Fitting a nanobody to a DUF952 domain protein

A surface that mixes aromatic rings with acidic side chains poses an awkward chemical problem. The rings favor burial away from water, while the charges and nearby backbone groups need polar partners once water is gone. A site on a DUF952 domain-containing protein from Kitasatospora presents this mixture, and the binder here is a 121-residue nanobody.

Target sequence: MIYHLAPLDDWLHDPGRPYAAASLLTDGFIHCSADEQTVLAVANAFFAEAQGPLMALLIEESLVEPMVKWEAPDGEPPAGATPGILFPHVYGRLNRTAVVGLEKLERGPDGRWATLLPWS

Starting nanobody: QVQLQESGGGVVGPGGSLRLACAFSGRTSRIYKVAWFRQTPGEERDFVAAINWKNGATSYGDFVEGRFTITRDNAKNTVNLQMNFLKPEDTADYYCAAVRGSANVVGLFYWGQGTQVTVSS

A model of the two together, with the target as the first chain:
Amino acid sequence: MIYHLAPLDDWLHDPGRPYAAASLLTDGFIHCSADEQTVLAVANAFFAEAQGPLMALLIEESLVEPMVKWEAPDGEPPAGATPGILFPHVYGRLNRTAVVGLEKLERGPDGRWATLLPWS
Amino acid sequence: QVQLQESGGGVVGPGGSLRLACAFSGRTSRIYKVAWFRQTPGEERDFVAAINWKNGATSYGDFVEGRFTITRDNAKNTVNLQMNFLKPEDTADYYCAAVRGSANVVGLFYWGQGTQVTVSS
């Protein structure tokens, strides 16, 4: 299971086509995290100001049609990330059939992203 | 929070030139990339150009065909898009975007309000 952070509106956009994050266009791949601990660390480091629902796409790697490369962090990973973690990168539009679930990120009392809850 | 302000849009004849500017402010530490996108009503946003904020590496959408050049000024927190040999097909709203992060970890994209470019035939 690998995770991708997306605003809900980005996931819902153009649902008849494979999913593309803006980073696919600017970087050539979609950025993912290897576990929940790391996805929460990324959310707190770089998505603190997100407006509206923030989702984790639960991706089954064996169902992903584009190439997935697991790459070492460029420098220090975000605080709270799993030590020694590699980052999975999806080199193409993500077929939506590879997304086996959605979880909504929830803020704790201090305003930080604290947990993921099943979305229905 | 990163705030972006585009400028330089306008009306130009075919073959003409425009220079768009994007100024960003706020939490500008750890900016990884700044990019231009464009959109016509009823269509998806098209990628125009991106620049790596630290090393200056650039990339362009295929339709650019060497006509546009993205540049940065790190001291002024600005990015420019020089657009030459403009065609009617380049008519769109042009949006600046910035993202914080690094090559392996990118965050939320911050978007400007857009600037209209119209190439009249």

All structures and binding outcomes below come from computation, not experiment. Numbering runs sequentially along each chain rather than following an antibody scheme. Each trial makes one replacement in the nanobody and is compared with the baseline, the highest-ranked design up to that point.

Problem: Can K33R, in CDR1, exchange one positive side chain for another?

Solution: The variant ranks far lower. Lys33 forms a salt bridge with target Asp27 and a hydrogen bond to the backbone of target Thr26. With arginine, the model finds no reliable arrangement of the complex. The charge is unchanged, so lysine's reach and compact tip probably matter.

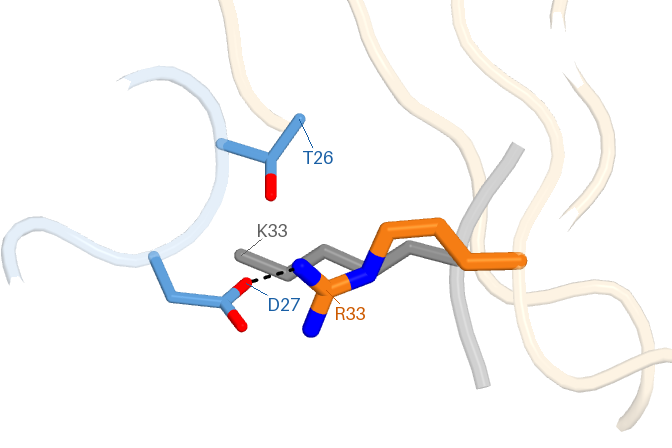
K33R beside target Thr26 and Asp27, with the old side chain gray, the new one orange and target residues blue. The close-ups each come from a single predicted structure, whose polar contacts are dashed; the text counts only contacts that most of the models share.

Problem: What happens when G107L adds a side chain to CDR3?

Solution: The nanobody becomes much less likely to bind, by the model. Gly107 only grazes target Phe46 and Phe47, and the leucine variant has no dependable placement. The loop may need glycine's small size or backbone freedom.

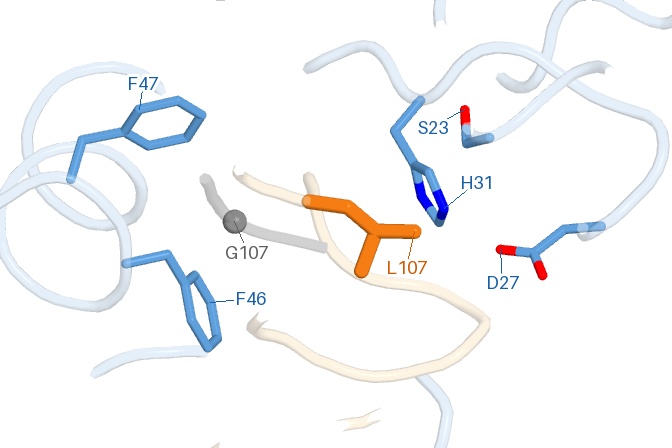
G107L with target Ser23, Asp27, His31, Phe46 and Phe47.

Problem: How does A50L, a larger hydrophobic residue in CDR2, fare?

Solution: It is predicted to be very harmful. Binder Ala50 lightly brushes target Thr26, and with leucine the model cannot settle on a complex. Light contact evidently need not mean spare room.

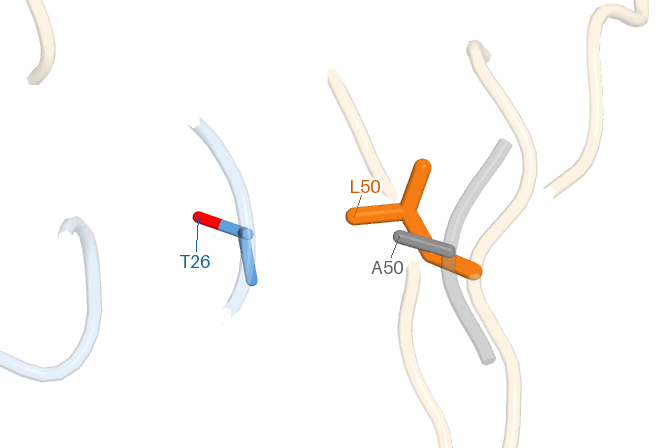
A50L next to target Thr26.

Problem: What does V105S do by putting a hydroxyl in CDR3?

Solution: The ranking stays about level. Val105 nestles against target Val42, Phe46, Pro78 and Phe87, while serine reaches only Val42 and Phe46. Binder Asn104 also loses its hydrogen bond to the backbone of target Ala72. The contacts do not explain why these losses cost so little. Valine stays.

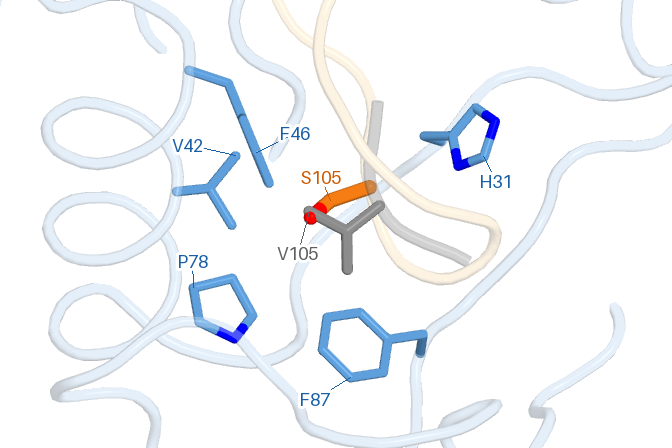
V105S among target His31, Val42, Phe46, Pro78 and Phe87.

Problem: Can R30V substitute a short, branched side chain in CDR1?

Solution: The replacement is expected to hurt. Arg30 rests against target Phe46, whereas the valine variant yields no trustworthy pose. That leaves it unclear whether the lost contact or valine itself is responsible.

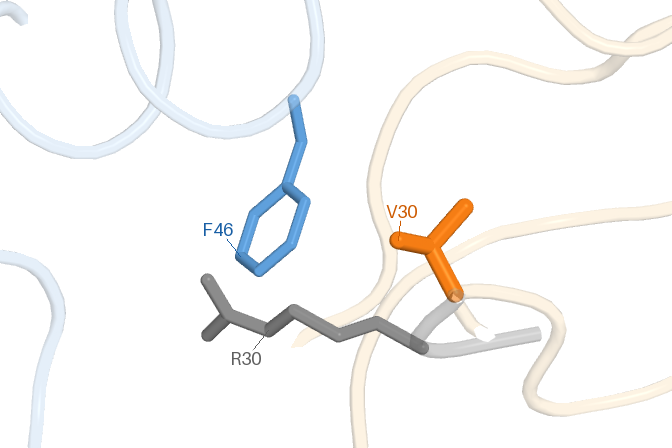
R30V near target Phe46, with the variant overlaid on the baseline pose.

Problem: What follows when R27K shortens a positive side chain in CDR1?

Solution: The change is predicted to be harmless, with no gain either. Arg27 makes a salt bridge with target Glu49, which lysine only just reaches. This particular bridge seems dispensable, although the baseline keeps arginine.

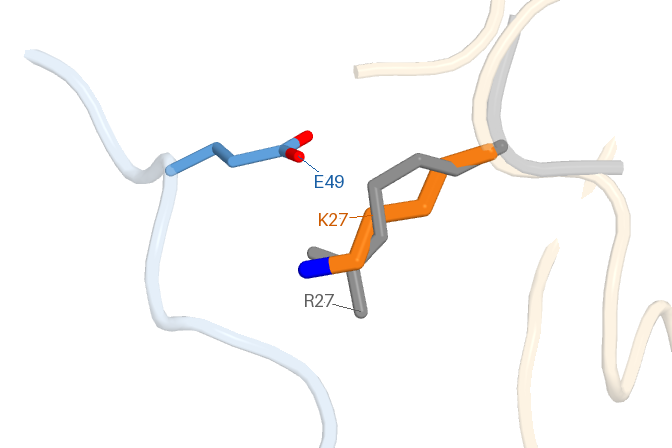
R27K beside target Glu49.

Problem: How does N104S, a smaller polar residue in CDR3, affect the complex?

Solution: The modelled interaction gets stronger. Asn104 hydrogen-bonds to the backbone of target Ala72 and Asp74, bonds through its own backbone to target His31, and touches target Pro73, Asp74, Phe87 and His89. Serine keeps the His31 and Asp74 bonds and the Pro73 contact, gives up the Ala72 bond and some packing, and gains a backbone hydrogen bond to His89. The smaller residue may let the loop seat better. N104S joins the baseline.

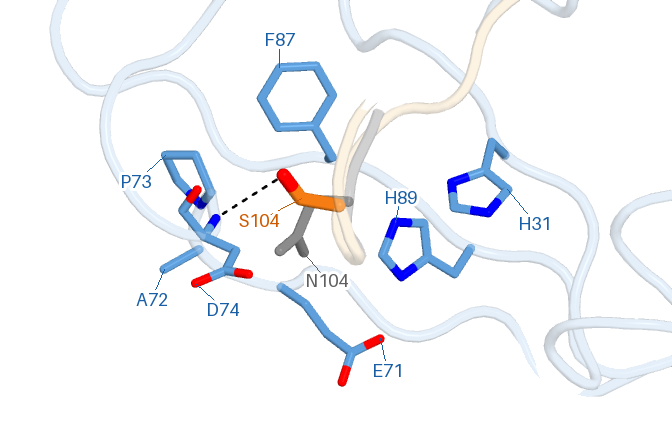
N104S with target His31, Glu71, Ala72, Pro73, Asp74, Phe87 and His89.

Problem: What does the large ring of L108W do in CDR3?

Solution: This design ranks lower. Leu108 lies against target Phe47 and Ala50 and shares a backbone-to-backbone hydrogen bond with target Phe46. Tryptophan keeps all this and reaches target Pro7 and Gln51, while binder Tyr32 gains a hydrogen bond and packing with target Asp27. However, binder Ala103 loses its packing against target Asp74, and binder Val105 leaves target Pro78. The bulky ring may shift the rest of the loop.

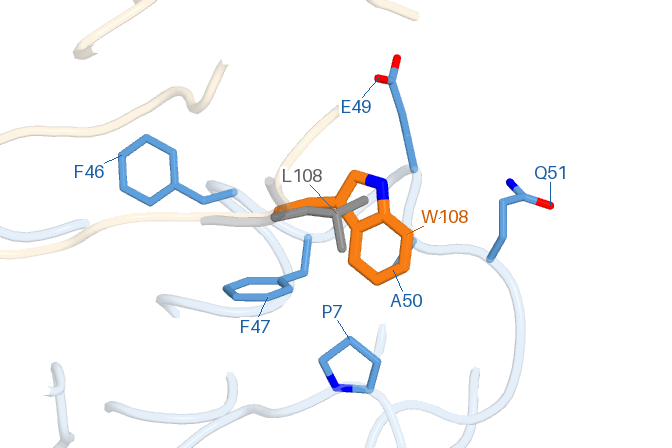
L108W with target Pro7, Phe46, Phe47, Glu49, Ala50 and Gln51.

Problem: What is the effect of G101D, which adds a negative charge to CDR3?

Solution: The modelled interaction gets much weaker. Gly101 skims target Phe46, and the aspartate variant cannot be placed with confidence. A carboxylate is a poor partner for an aromatic face, and losing glycine may also strain the loop.

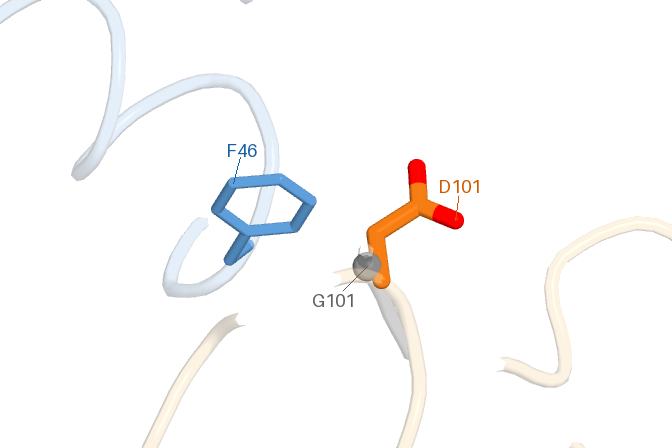
G101D near target Phe46.

Problem: Can V105P put proline's ring into CDR3?

Solution: It is expected to hurt badly. Valine's fit against target Val42, Phe46, Pro78 and Phe87 gives way to an uncertain pose. Since serine is tolerated here, the likely cause is proline's constrained backbone or missing amide hydrogen, rather than lost hydrophobic contact.

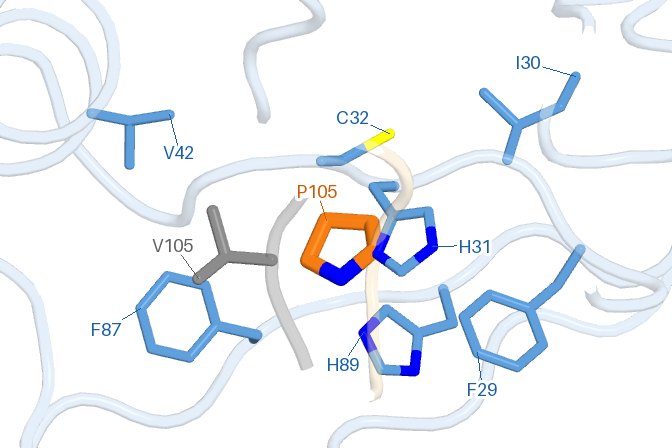
V105P overlaid on the baseline pose, with target Phe29, Ile30, His31, Cys32, Val42, Phe87 and His89.

Problem: How does R100V, removing a charge from CDR3, turn out?

Solution: By the model, the variant is less likely to bind. Arg100 forms a salt bridge with target Glu49. Valine instead touches target Phe46, which binder Arg30 stops contacting. Binder Gln1 and Ser104 gain packing against target Glu49 and Phe87 respectively, but this apparently cannot repay the lost charge pair.

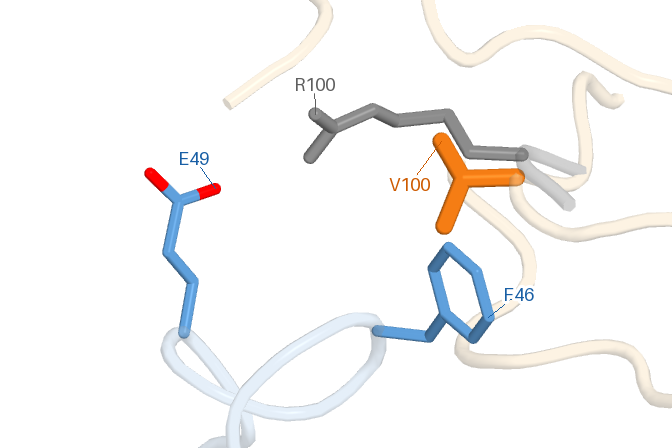
R100V with target Phe46 and Glu49.

Problem: What happens when R30N places a neutral amide in CDR1?

Solution: The ranking is essentially unchanged, and arginine stays. Asn30 gives up arginine's contact with target Phe46 and finds no lasting partner. That contact therefore looks optional, and the earlier drop with valine may reflect its branching or hydrophobicity.

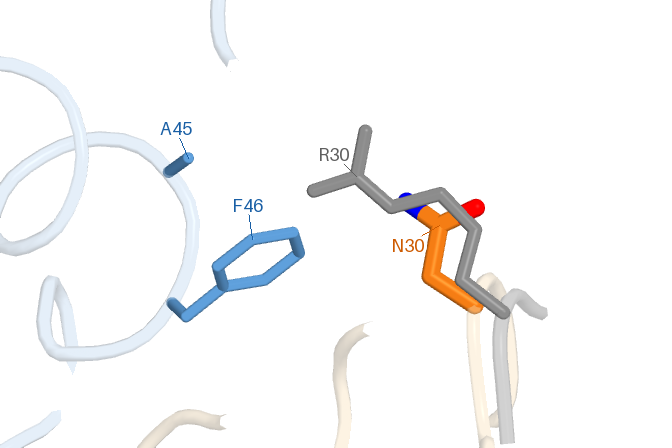
R30N near target Ala45 and Phe46.

Problem: What comes of enlarging a CDR1 aromatic residue with Y32W?

Solution: The replacement is predicted to be harmful. Both tyrosine in this baseline and tryptophan make only glancing contact with target Asp27, so the contacts do not account for the difference.

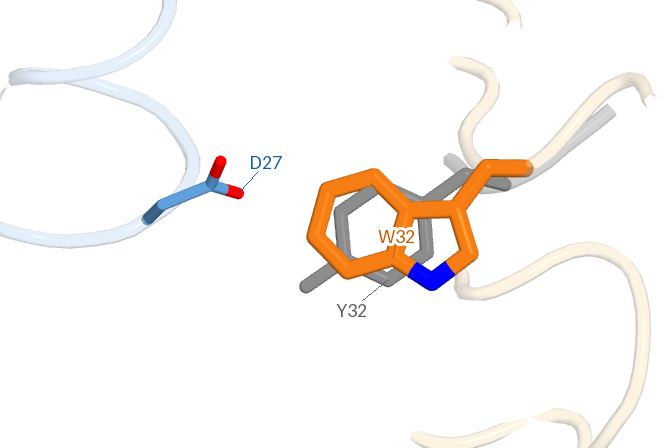
Y32W beside target Asp27.

Problem: What does S102N, a longer polar side chain, do in CDR3?

Solution: The variant ranks higher. Ser102 sits at the fringe of target His31 and Asp74, whereas asparagine lies against Asp74 and hydrogen-bonds to its backbone. Binder Ala103 gains a backbone hydrogen bond to Asp74, and binder Ser104 now touches target Phe87. The amide's extra reach plausibly anchors this stretch of loop. S102N is carried forward.

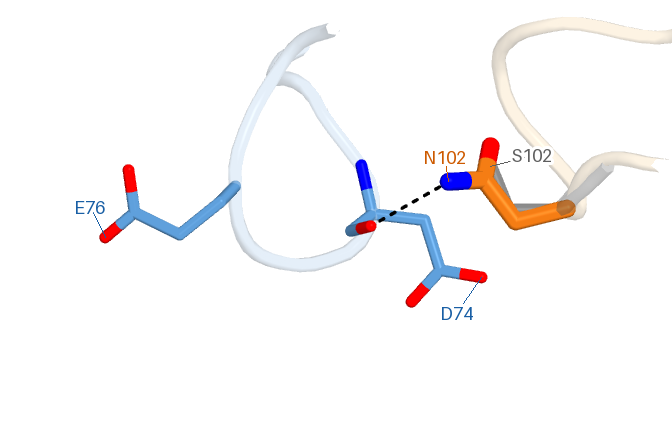
S102N with target Asp74 and Glu76.

Problem: How does an amide fare one position along CDR3, with A103N?

Solution: The modelled interaction gets weaker. Ala103 touches target Asp74 and uses its backbone to hydrogen-bond with target His31 and Asp74. Asparagine keeps the touch but loses those bonds, and binder Asn102 loses its packing against Asp74. The larger side chain probably displaces the backbone.

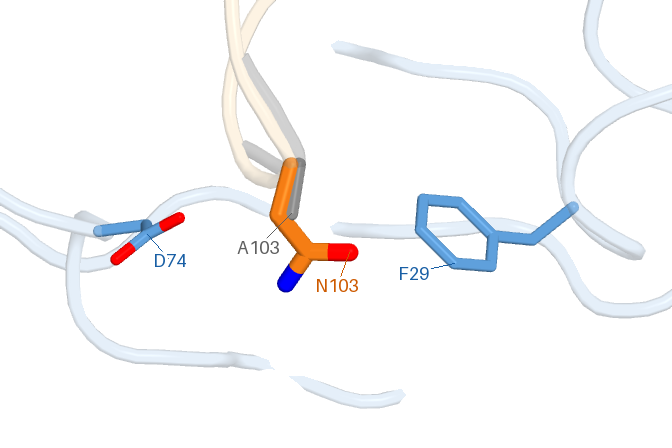
A103N with target Phe29 and Asp74.

The best design overall carries N104S and S102N. It ranks far higher than the starting nanobody, and the model is confident in its interface.

Final nanobody: QVQLQESGGGVVGPGGSLRLACAFSGRTSRIYKVAWFRQTPGEERDFVAAINWKNGATSYGDFVEGRFTITRDNAKNTVNLQMNFLKPEDTADYYCAAVRGNASVVGLFYWGQGTQVTVSS

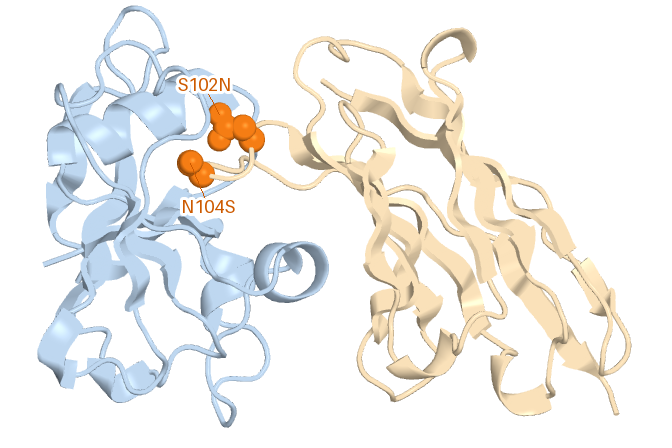
The whole final complex, with the target pale blue, the nanobody pale orange and the side chains that differ from the start as orange spheres.

The predictions favor a CDR3 with small or modest polar residues facing target His31, Asp74 and His89: asparagine at binder position 102, alanine at 103 and serine at 104, which together support a network of hydrogen bonds involving backbone. Binder Val105 and Leu108 cover the hydrophobic patch around target Phe46, although serine is tolerated at 105. Binder Lys33 pairs with target Asp27, and binder Arg100 with target Glu49. Binder Phe37, Phe47 and Phe109 surround target Thr26, but their importance is untested.

The predictions also favor keeping binder Gly101, Gly107 and Ala50 small, and retaining lysine rather than arginine at 33. They argue against tryptophan at 32 or 108, proline at 105, asparagine at 103 and valine at 30 or 100, while allowing lysine at 27 and asparagine at 30. In the model, this target rewards well-placed hydrogen bonds and charge pairs more than added bulk.